A minibinder for the strand and helices of a RelE/ParE toxin

The surface covered by this binder consists of an exposed beta strand and an adjoining helical face, where nonpolar side chains lie among charged ones. It belongs to a RelE/ParE family toxin of a type II toxin-antitoxin system from Bacillota. Every structure and binding outcome here comes from computation, with nothing measured.

Target sequence: MKFEYRIIVNKKVLKELEKHDRKTVERVIKAIEKLPFEGDVKKLKTSKKEKLYRLRVGDYRIIFEVDNENFVIKVKDFDSRGDVYK

Starting binder, 77 residues: QNFDPEKYQPAPLEVEDNPRINKVIAEEMKKIKERVIREGPEVYLSLMYEYIRLLVRLIREQEREEREKKGGKGKNQ

This is the structural model for those sequences.
């Protein structure tokens, strides 16, 4: 059975994405679109009722929650800690 | 391969906790989806980049309006 997940994005994630160039934003959108089935994903230990995960895209991390009952991905945070990269 | 319009459904991009903006955004996402179906997936990412910038502008405008409502009730001096 093949369901497409709805992507619900926290506004702070959108604001952070806007600060980045086209290539970065496109890469992140493409990676988010493939969730939850593909990507460099790790489960977080923060919540036992909320299934939180971390998707890595290059130097960036995306925190998301999966609701498999409703087929929803909730993108909660976009973290550019790899930004210290220079 | 197989760009199948019936099966090519990019995930709707909605804003958490923002039903008013999501209604407007859904209309814009429909336009983007129709163009991607017609022209191919490579236009999607370019359109989404521009779309995200529009979203942030709308969100910031809404936040200013809500801040004025909550902060003042009369919203003015």
């Amino acid at each position: 059975m093949k369901f497409e997940y709805r992507i619900i994005v926290n506004k702070k994630v959108l604001k952070e994405l806007e600060k980045h160039d086209r290539k970065t934003v496109e890469r992140v959108i493409k990676a988010i679109e493939k969730l939850p089935f593909e990507g460099d994903v790790k489960k977080l230990k923060t919540s036992k009722k909320e299934k939180l995960y971390r998707l890595r895209v290059g130097d960036y991390r995306i925190i998301f929650e999966v609701d498999n009952e409703n087929f929803v991905i909730k993108v909660k945070d976009f973290d550019s800690r790899g930004d210290v990269y220079k | 391969q197989n760009f199948d319009p019936e099966k090519y459904q990019p995930a709707p991009l909605e804003v958490e906790d923002n039903p008013r903006i999501n209604k407007v955004i859904a209309e814009e996402m429909k336009k983007i989806k129709e163009r991607v179906i017609r022209e191919g997936p490579e236009v999607y990412l370019s359109l989404m980049y521009e779309y995200i910038r529009l979203l942030v502008r709308l969100i910031r405008e809404q936040e200013r309006e809500e801040r004025e409502k909550k902060g003042g009730k009369g919203k003015n001096q």

The binder's short strand pairs with the target's backbone at Ile7 and Val9, while its second helix covers target Leu14, Val25 and Ile29. Each candidate adds mutations to the parent, the best binder so far, and only an improvement is carried forward.

The first candidate carries I52E and R53H, and its predicted hold on the target is looser. In the second helix, binder Ile52 rests against target Leu14 and Ile29, which glutamate only grazes. Binder His53 gains a hydrogen bond to target Glu18, but a charge in the nonpolar patch probably costs more than that returns.

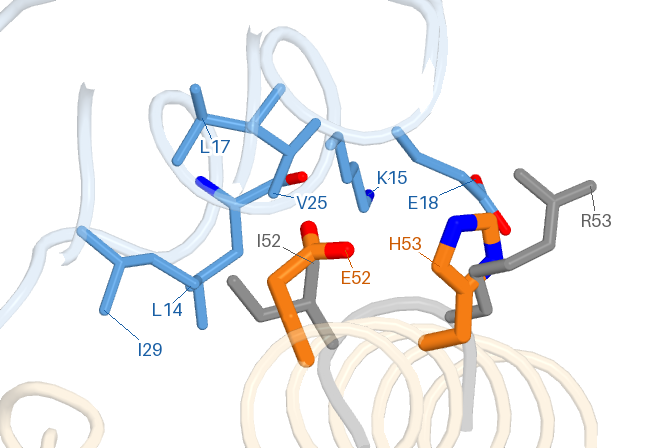
I52E and R53H near target Leu14, Glu18 and Ile29, with old side chains gray, new ones orange and target residues blue. Each close-up shows one of several predicted models, with close polar atoms joined by dashes; a bond that most other predictions lack is treated as absent in the text.

What Q9I and A11R produce is essentially unaltered predicted binding. In the binder's leading loop, Arg11 adds a salt bridge to target Glu33 and hydrogen bonds to the target backbone. Possibly offsetting this, binder position 9 leaves target Glu4, and binder Pro12 leaves target Arg6 and Ile7.

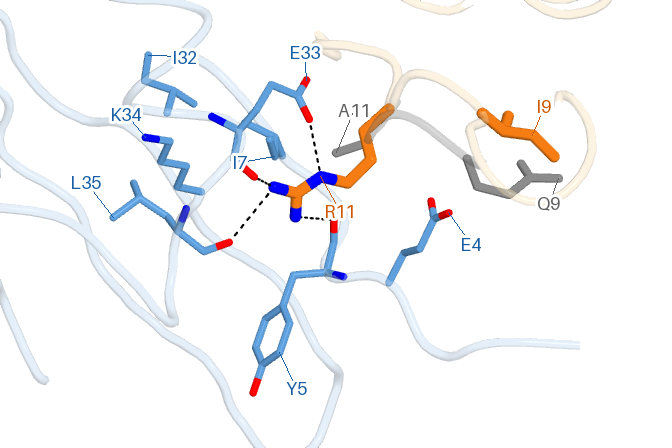
A11R and Q9I with target Glu4, Tyr5, Ile7 and Glu33.

If E14Q and E50K are applied, binding is expected to go down. Binder Gln14 preserves the strand pairing but, being neutral, loses the salt bridge to target Arg6. Binder Lys50 gives up glutamate's marginal contact with target Arg22. Both remove negative charge near a target arginine, and either could contribute.

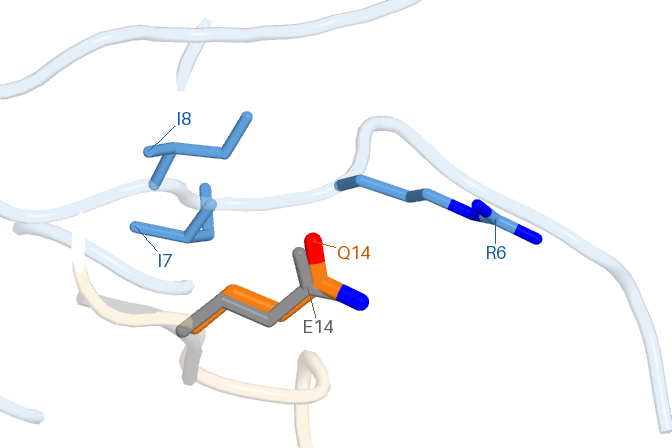
E14Q beside target Arg6, Ile7 and Ile8.

The next candidate combines S46K, L55K and V56S, and the modelled hold is far looser. The parent's Ser46 hydrogen-bonds to target Arg22, and its Leu55 and Val56 cover target Leu14. The candidate cannot be placed reliably on the target, so lost nonpolar cover and charge repulsion are only plausible causes.

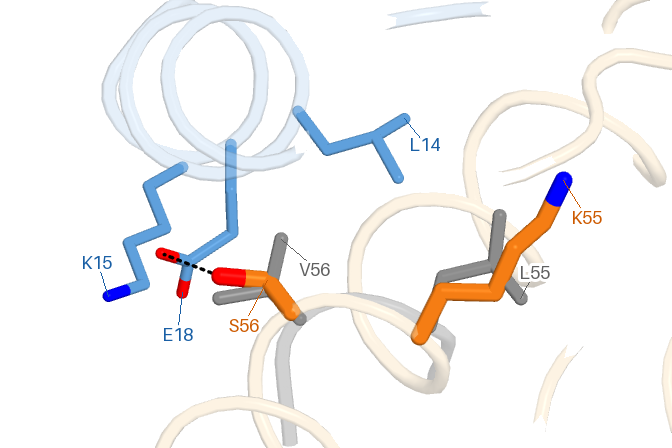
V56S and L55K with target Leu14, Lys15 and Glu18.

Q9Y and S46R yield about the same computed binding. Binder Tyr9 loses touch with target Glu4, and binder Arg46 replaces a hydrogen bond to target Arg22 with a nearby like charge. Binder Val15 meanwhile meets target Leu14. Neither lost contact appears essential.

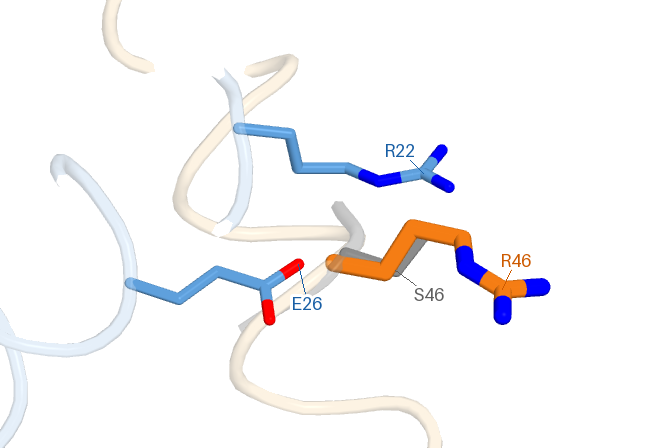
S46R near target Arg22 and Glu26.

With K7R, I25T and I52V applied, predicted binding goes up. Binder Val52, one carbon smaller than isoleucine, keeps target Leu14 but no longer reaches Ile29. Binder positions 7, in the loop, and 25, in the first helix, make no lasting target contact before or after. The contacts do not explain the gain, and all three mutations pass into the new parent.

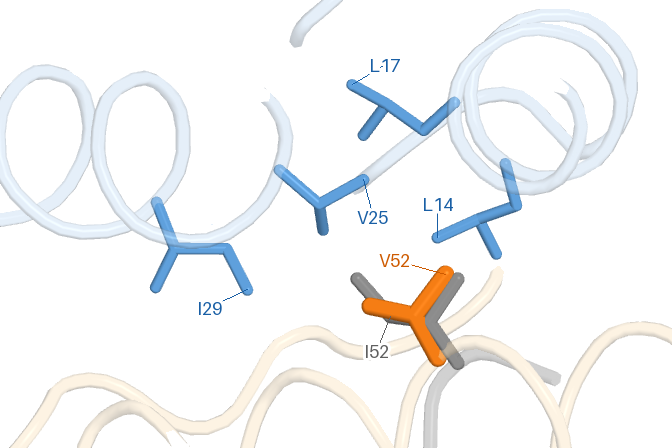
I52V among target Leu14, Leu17, Val25 and Ile29.

V15T and L45N come next, and their predicted effect is a looser hold. Threonine, like valine, only brushes the target from the binder's strand, while binder Asn45 keeps target Glu26 but loses Lys30. Binder Glu16 also loses its backbone hydrogen bond to target Val9 and its salt bridge to target Lys76, which suggests disturbed strand pairing.

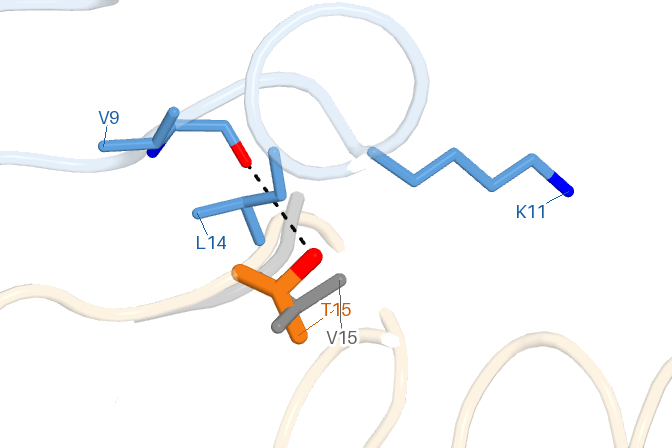
V15T near target Val9, Lys11 and Leu14.

What V52I and G74K produce is little change in modelled binding. Restored binder Ile52 regains target Ile29, while binder position 74, in the tail, stays off the target. The extra reach brings no evident benefit.

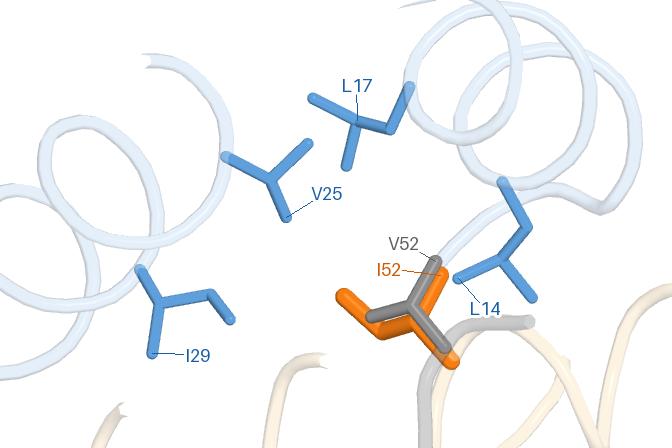
V52I among target Leu14, Leu17, Val25 and Ile29.

If L45Y and V52W are introduced, binding is predicted to fall sharply. Binder Tyr45 retains leucine's contacts with target Glu26 and Lys30, and binder Trp52 extends beyond target Leu14 to Leu17 and Ile29. The contacts alone do not account for the fall, though the large rings may fit poorly between the helices.

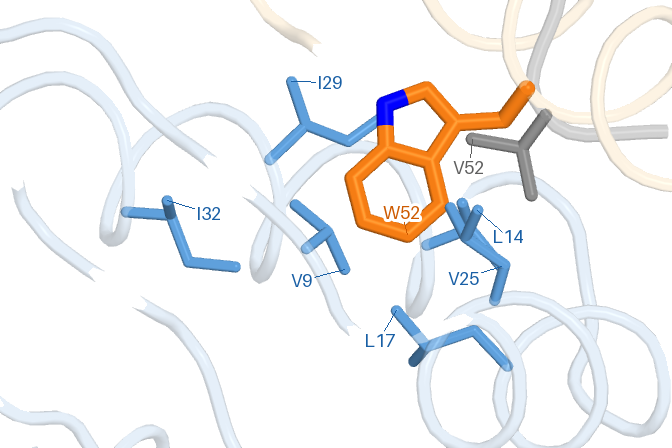
V52W with target Leu14, Leu17, Ile29 and their neighbours.

The mutations are now L13F and V52I, and the computed hold is neither tighter nor looser. On the binder's strand, Phe13 keeps target Ile7 and Val9 and adds Ile29, Ile32 and Glu33. Binder Ile52 meets only target Leu14, as valine does. The ring seems to be accommodated without advantage.

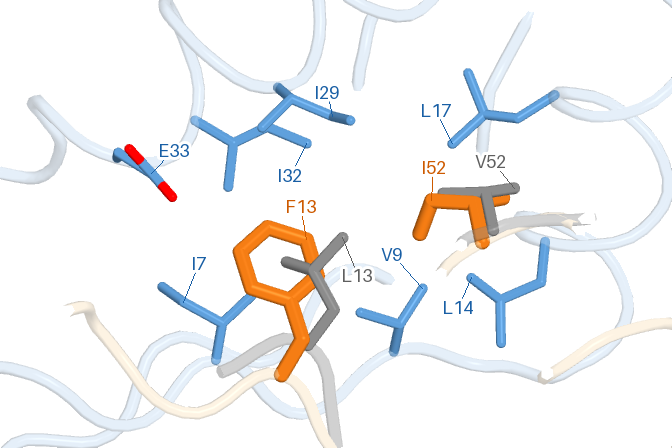
L13F and V52I with target Ile7, Val9, Leu14, Ile29 and Ile32.

Pairing L13F with R60D gives much the same predicted binding as the parent. Here binder Phe13 lies against target Val9 and Leu14, leaving Ile7. Binder position 60 trades a salt bridge with target Glu18 for one with target Lys15, so the charge reversal may be tolerated because partners of both signs are within reach.

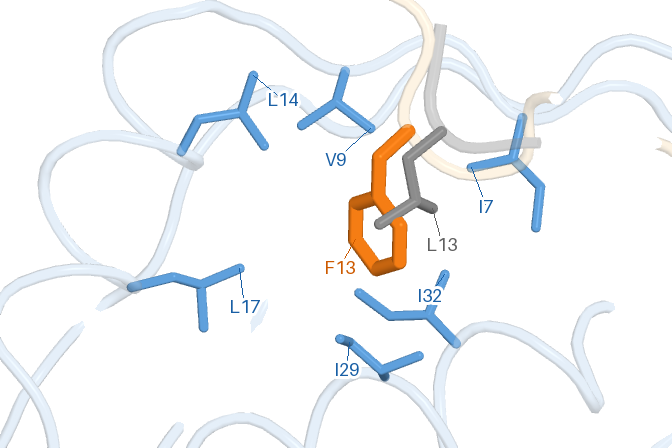
L13F near target Ile7, Val9 and Leu14.

When P10E, M48I and I59E are applied, expected binding drops steeply. The parent's Pro10 skims target Glu33, its Met48 covers target Ile29, and its Ile59 lies along target Lys11. No dependable arrangement emerges for the candidate. Disrupted helix packing is a reasonable guess, but no single mutation can be blamed.

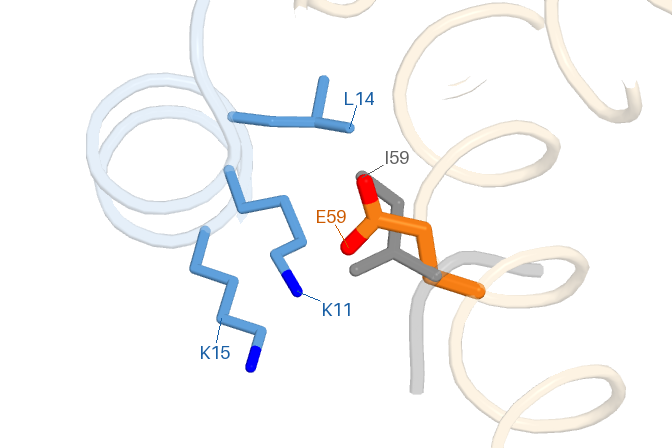
I59E beside target Lys11, Leu14 and Lys15.

Another candidate carries M48H and E50D, and its predicted hold is much looser. Binder His48 stays on target Ile29 and hydrogen-bonds to Glu33, while binder Asp50 forms a salt bridge with target Arg22. However, binder Ala11, Tyr44 and Leu45 lose their packing against target Ile7, Glu33 and Glu26, respectively. The new polar bonds apparently cannot replace that fit.

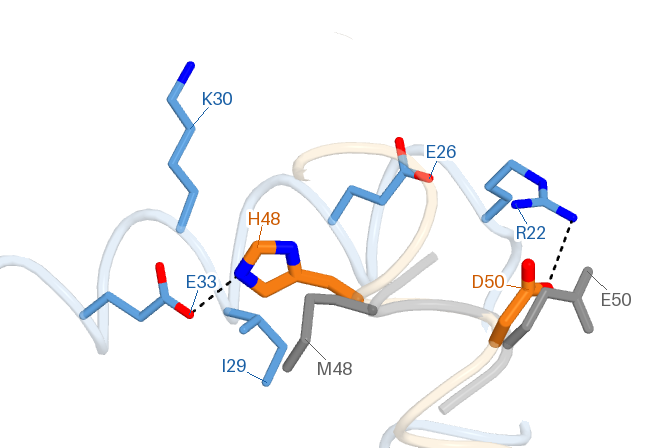
M48H and E50D with target Arg22, Ile29 and Glu33.

What N2P and K69R produce is tighter predicted binding. Neither binder site, one near the amino terminus and one late in the second helix, steadily touches the target before or after. Binder Glu14 gains contact with target Ile8, but the cause of the improvement is unclear. This candidate becomes the parent.

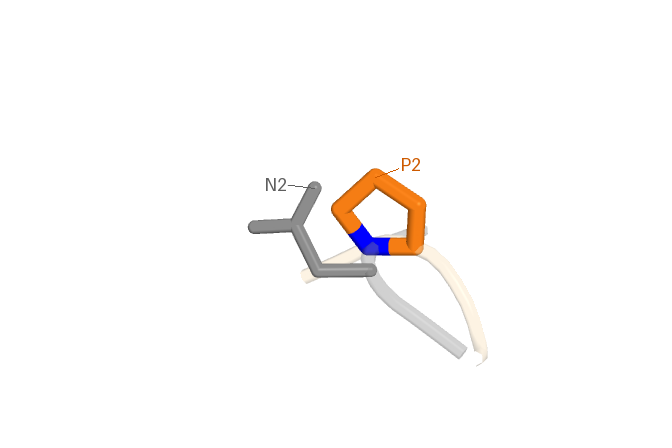
N2P, with no target residue close enough to be drawn.

If Y44H and L45N are made, modelled binding stays flat. Binder His44 reproduces tyrosine's hydrogen bond and packing with target Glu33, and binder Asn45 again loses target Lys30. This hints that V15T mattered in the earlier loss with L45N, although both the parent and the accompanying mutation differ.

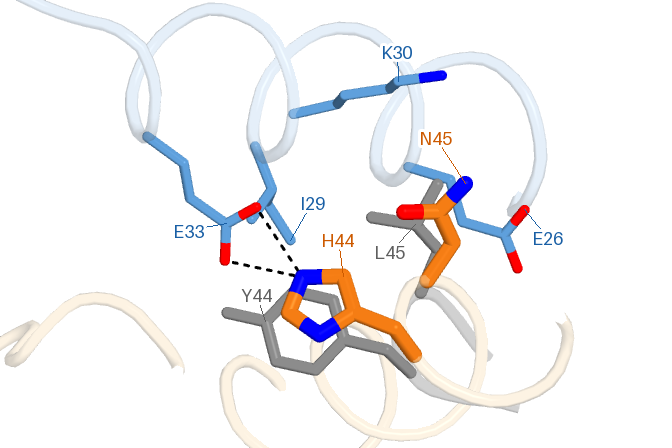
L45N and Y44H with target Glu26, Lys30 and Glu33.

The next mutations are Y51L and K75E, and the computed hold is tighter. Binder positions 51, in the second helix, and 75, in the tail, have no stable target contact in either form. Elsewhere, binder Pro12 engages target Arg6 and Ile7 and binder Val15 meets target Leu14, while side-chain contacts from binder Leu13 to target Val9 and binder Glu14 to target Ile8 lapse. The effect may be indirect, and both mutations join the parent.

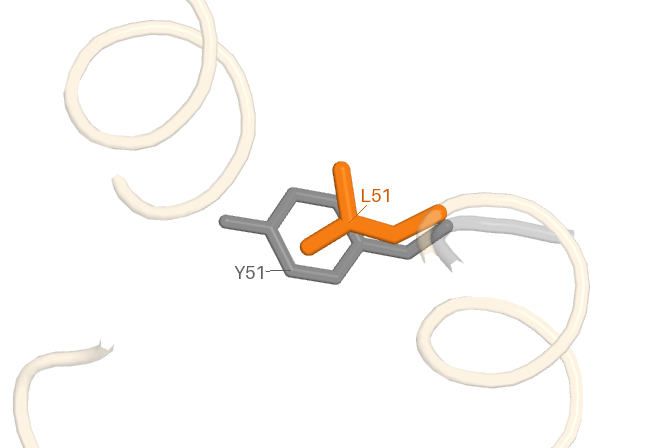
Y51L, with no target residue near enough to show.

P12Y, Y44N and V56K produce far weaker predicted binding. In the parent, these sites respectively engage the target's strand, its Glu33, and its Leu14, Lys15 and Glu18. The candidate has no trustworthy placement to inspect. Like the earlier one containing V56S, it puts a polar residue where valine covers target Leu14, a possible shared cause.

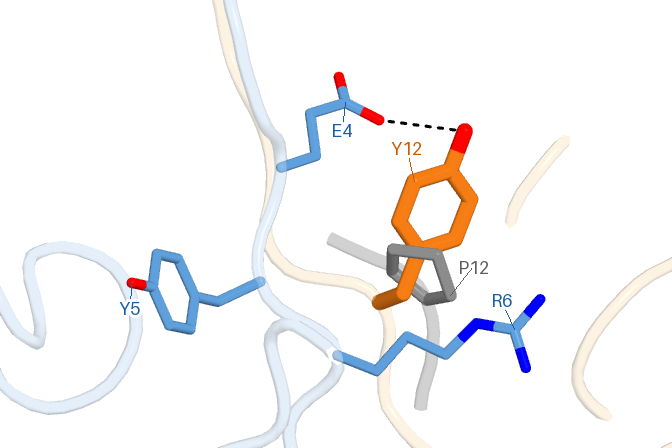
P12Y beside target Glu4, Tyr5 and Arg6.

With Q9E and V52I applied, binding is expected to stay level. Binder position 9 still only grazes target Glu4, and binder Ile52 adds target Ile29 to its contact with Leu14. Valine and isoleucine again look interchangeable.

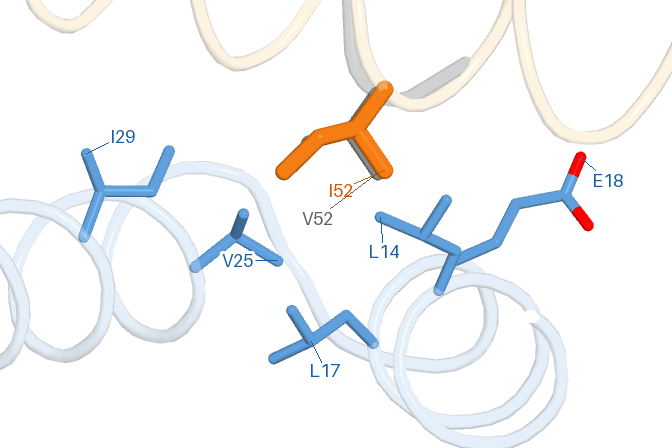
V52I near target Leu14, Leu17, Val25 and Ile29.

A candidate with E14W, M48R and E63Q has a looser predicted hold. Binder Trp14 keeps the backbone pairing and lies on target Arg6 and Ile8, but forfeits the salt bridge. Binder Gln63 exchanges salt bridges with target Lys11 and Lys15 for a hydrogen bond to the latter. Binder Arg48 stays on target Ile29 and gains a salt bridge to Glu33, which seemingly fails to compensate.

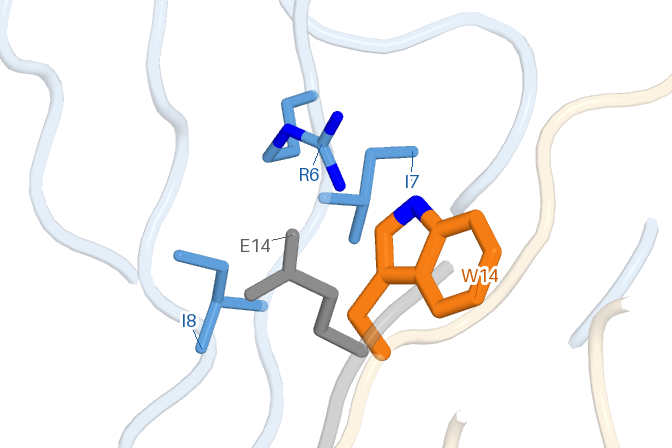
E14W beside target Arg6, Ile7 and Ile8.

The best design overall carries N2P, K7R, I25T, Y51L, I52V, K69R and K75E, and is predicted to bind far better than the starting binder. Of these sites, only position 52 steadily touches the target, and no mutation is tested alone.

Final sequence: QPFDPERYQPAPLEVEDNPRINKVTAEEMKKIKERVIREGPEVYLSLMYELVRLLVRLIREQEREERERKGGKGENQ

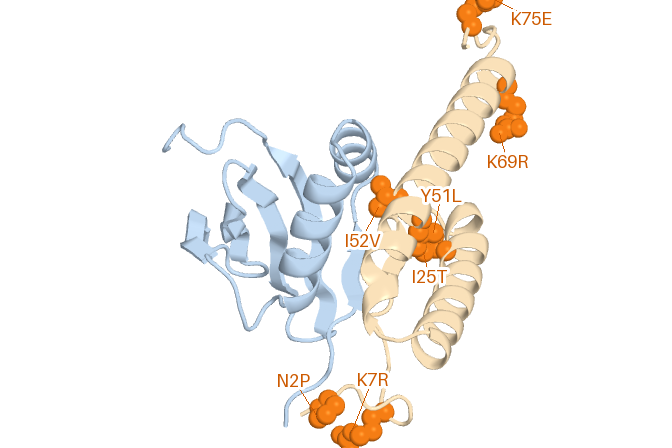
The final complex, with the target pale blue, the binder pale orange and side chains that differ from the start as orange spheres.

The predictions favor a binder that pairs with the target's strand through positions 12 to 16, with binder Glu14 and Glu16 facing target Arg6 and Lys76. They favor aliphatic side chains along the binder's helix: methionine at 48 over target Ile29, valine or isoleucine at 52 with Leu55 and Val56 around target Leu14, and Ile59 along target Lys11. At the rim, binder Glu50 and Glu63 complement target Arg22, Lys11 and Lys15, and tyrosine or histidine at binder position 44 serves target Glu33. Binder positions 9, 11, 13, 46 and 60 accept some variation.

As far as combined mutations can show, the predictions disfavor charge or great bulk at binder position 52, polar replacements at 48, 55, 56 and 59, and removal of the acidic partners of the target's basic residues. Added contacts alone are no sign of better predicted binding.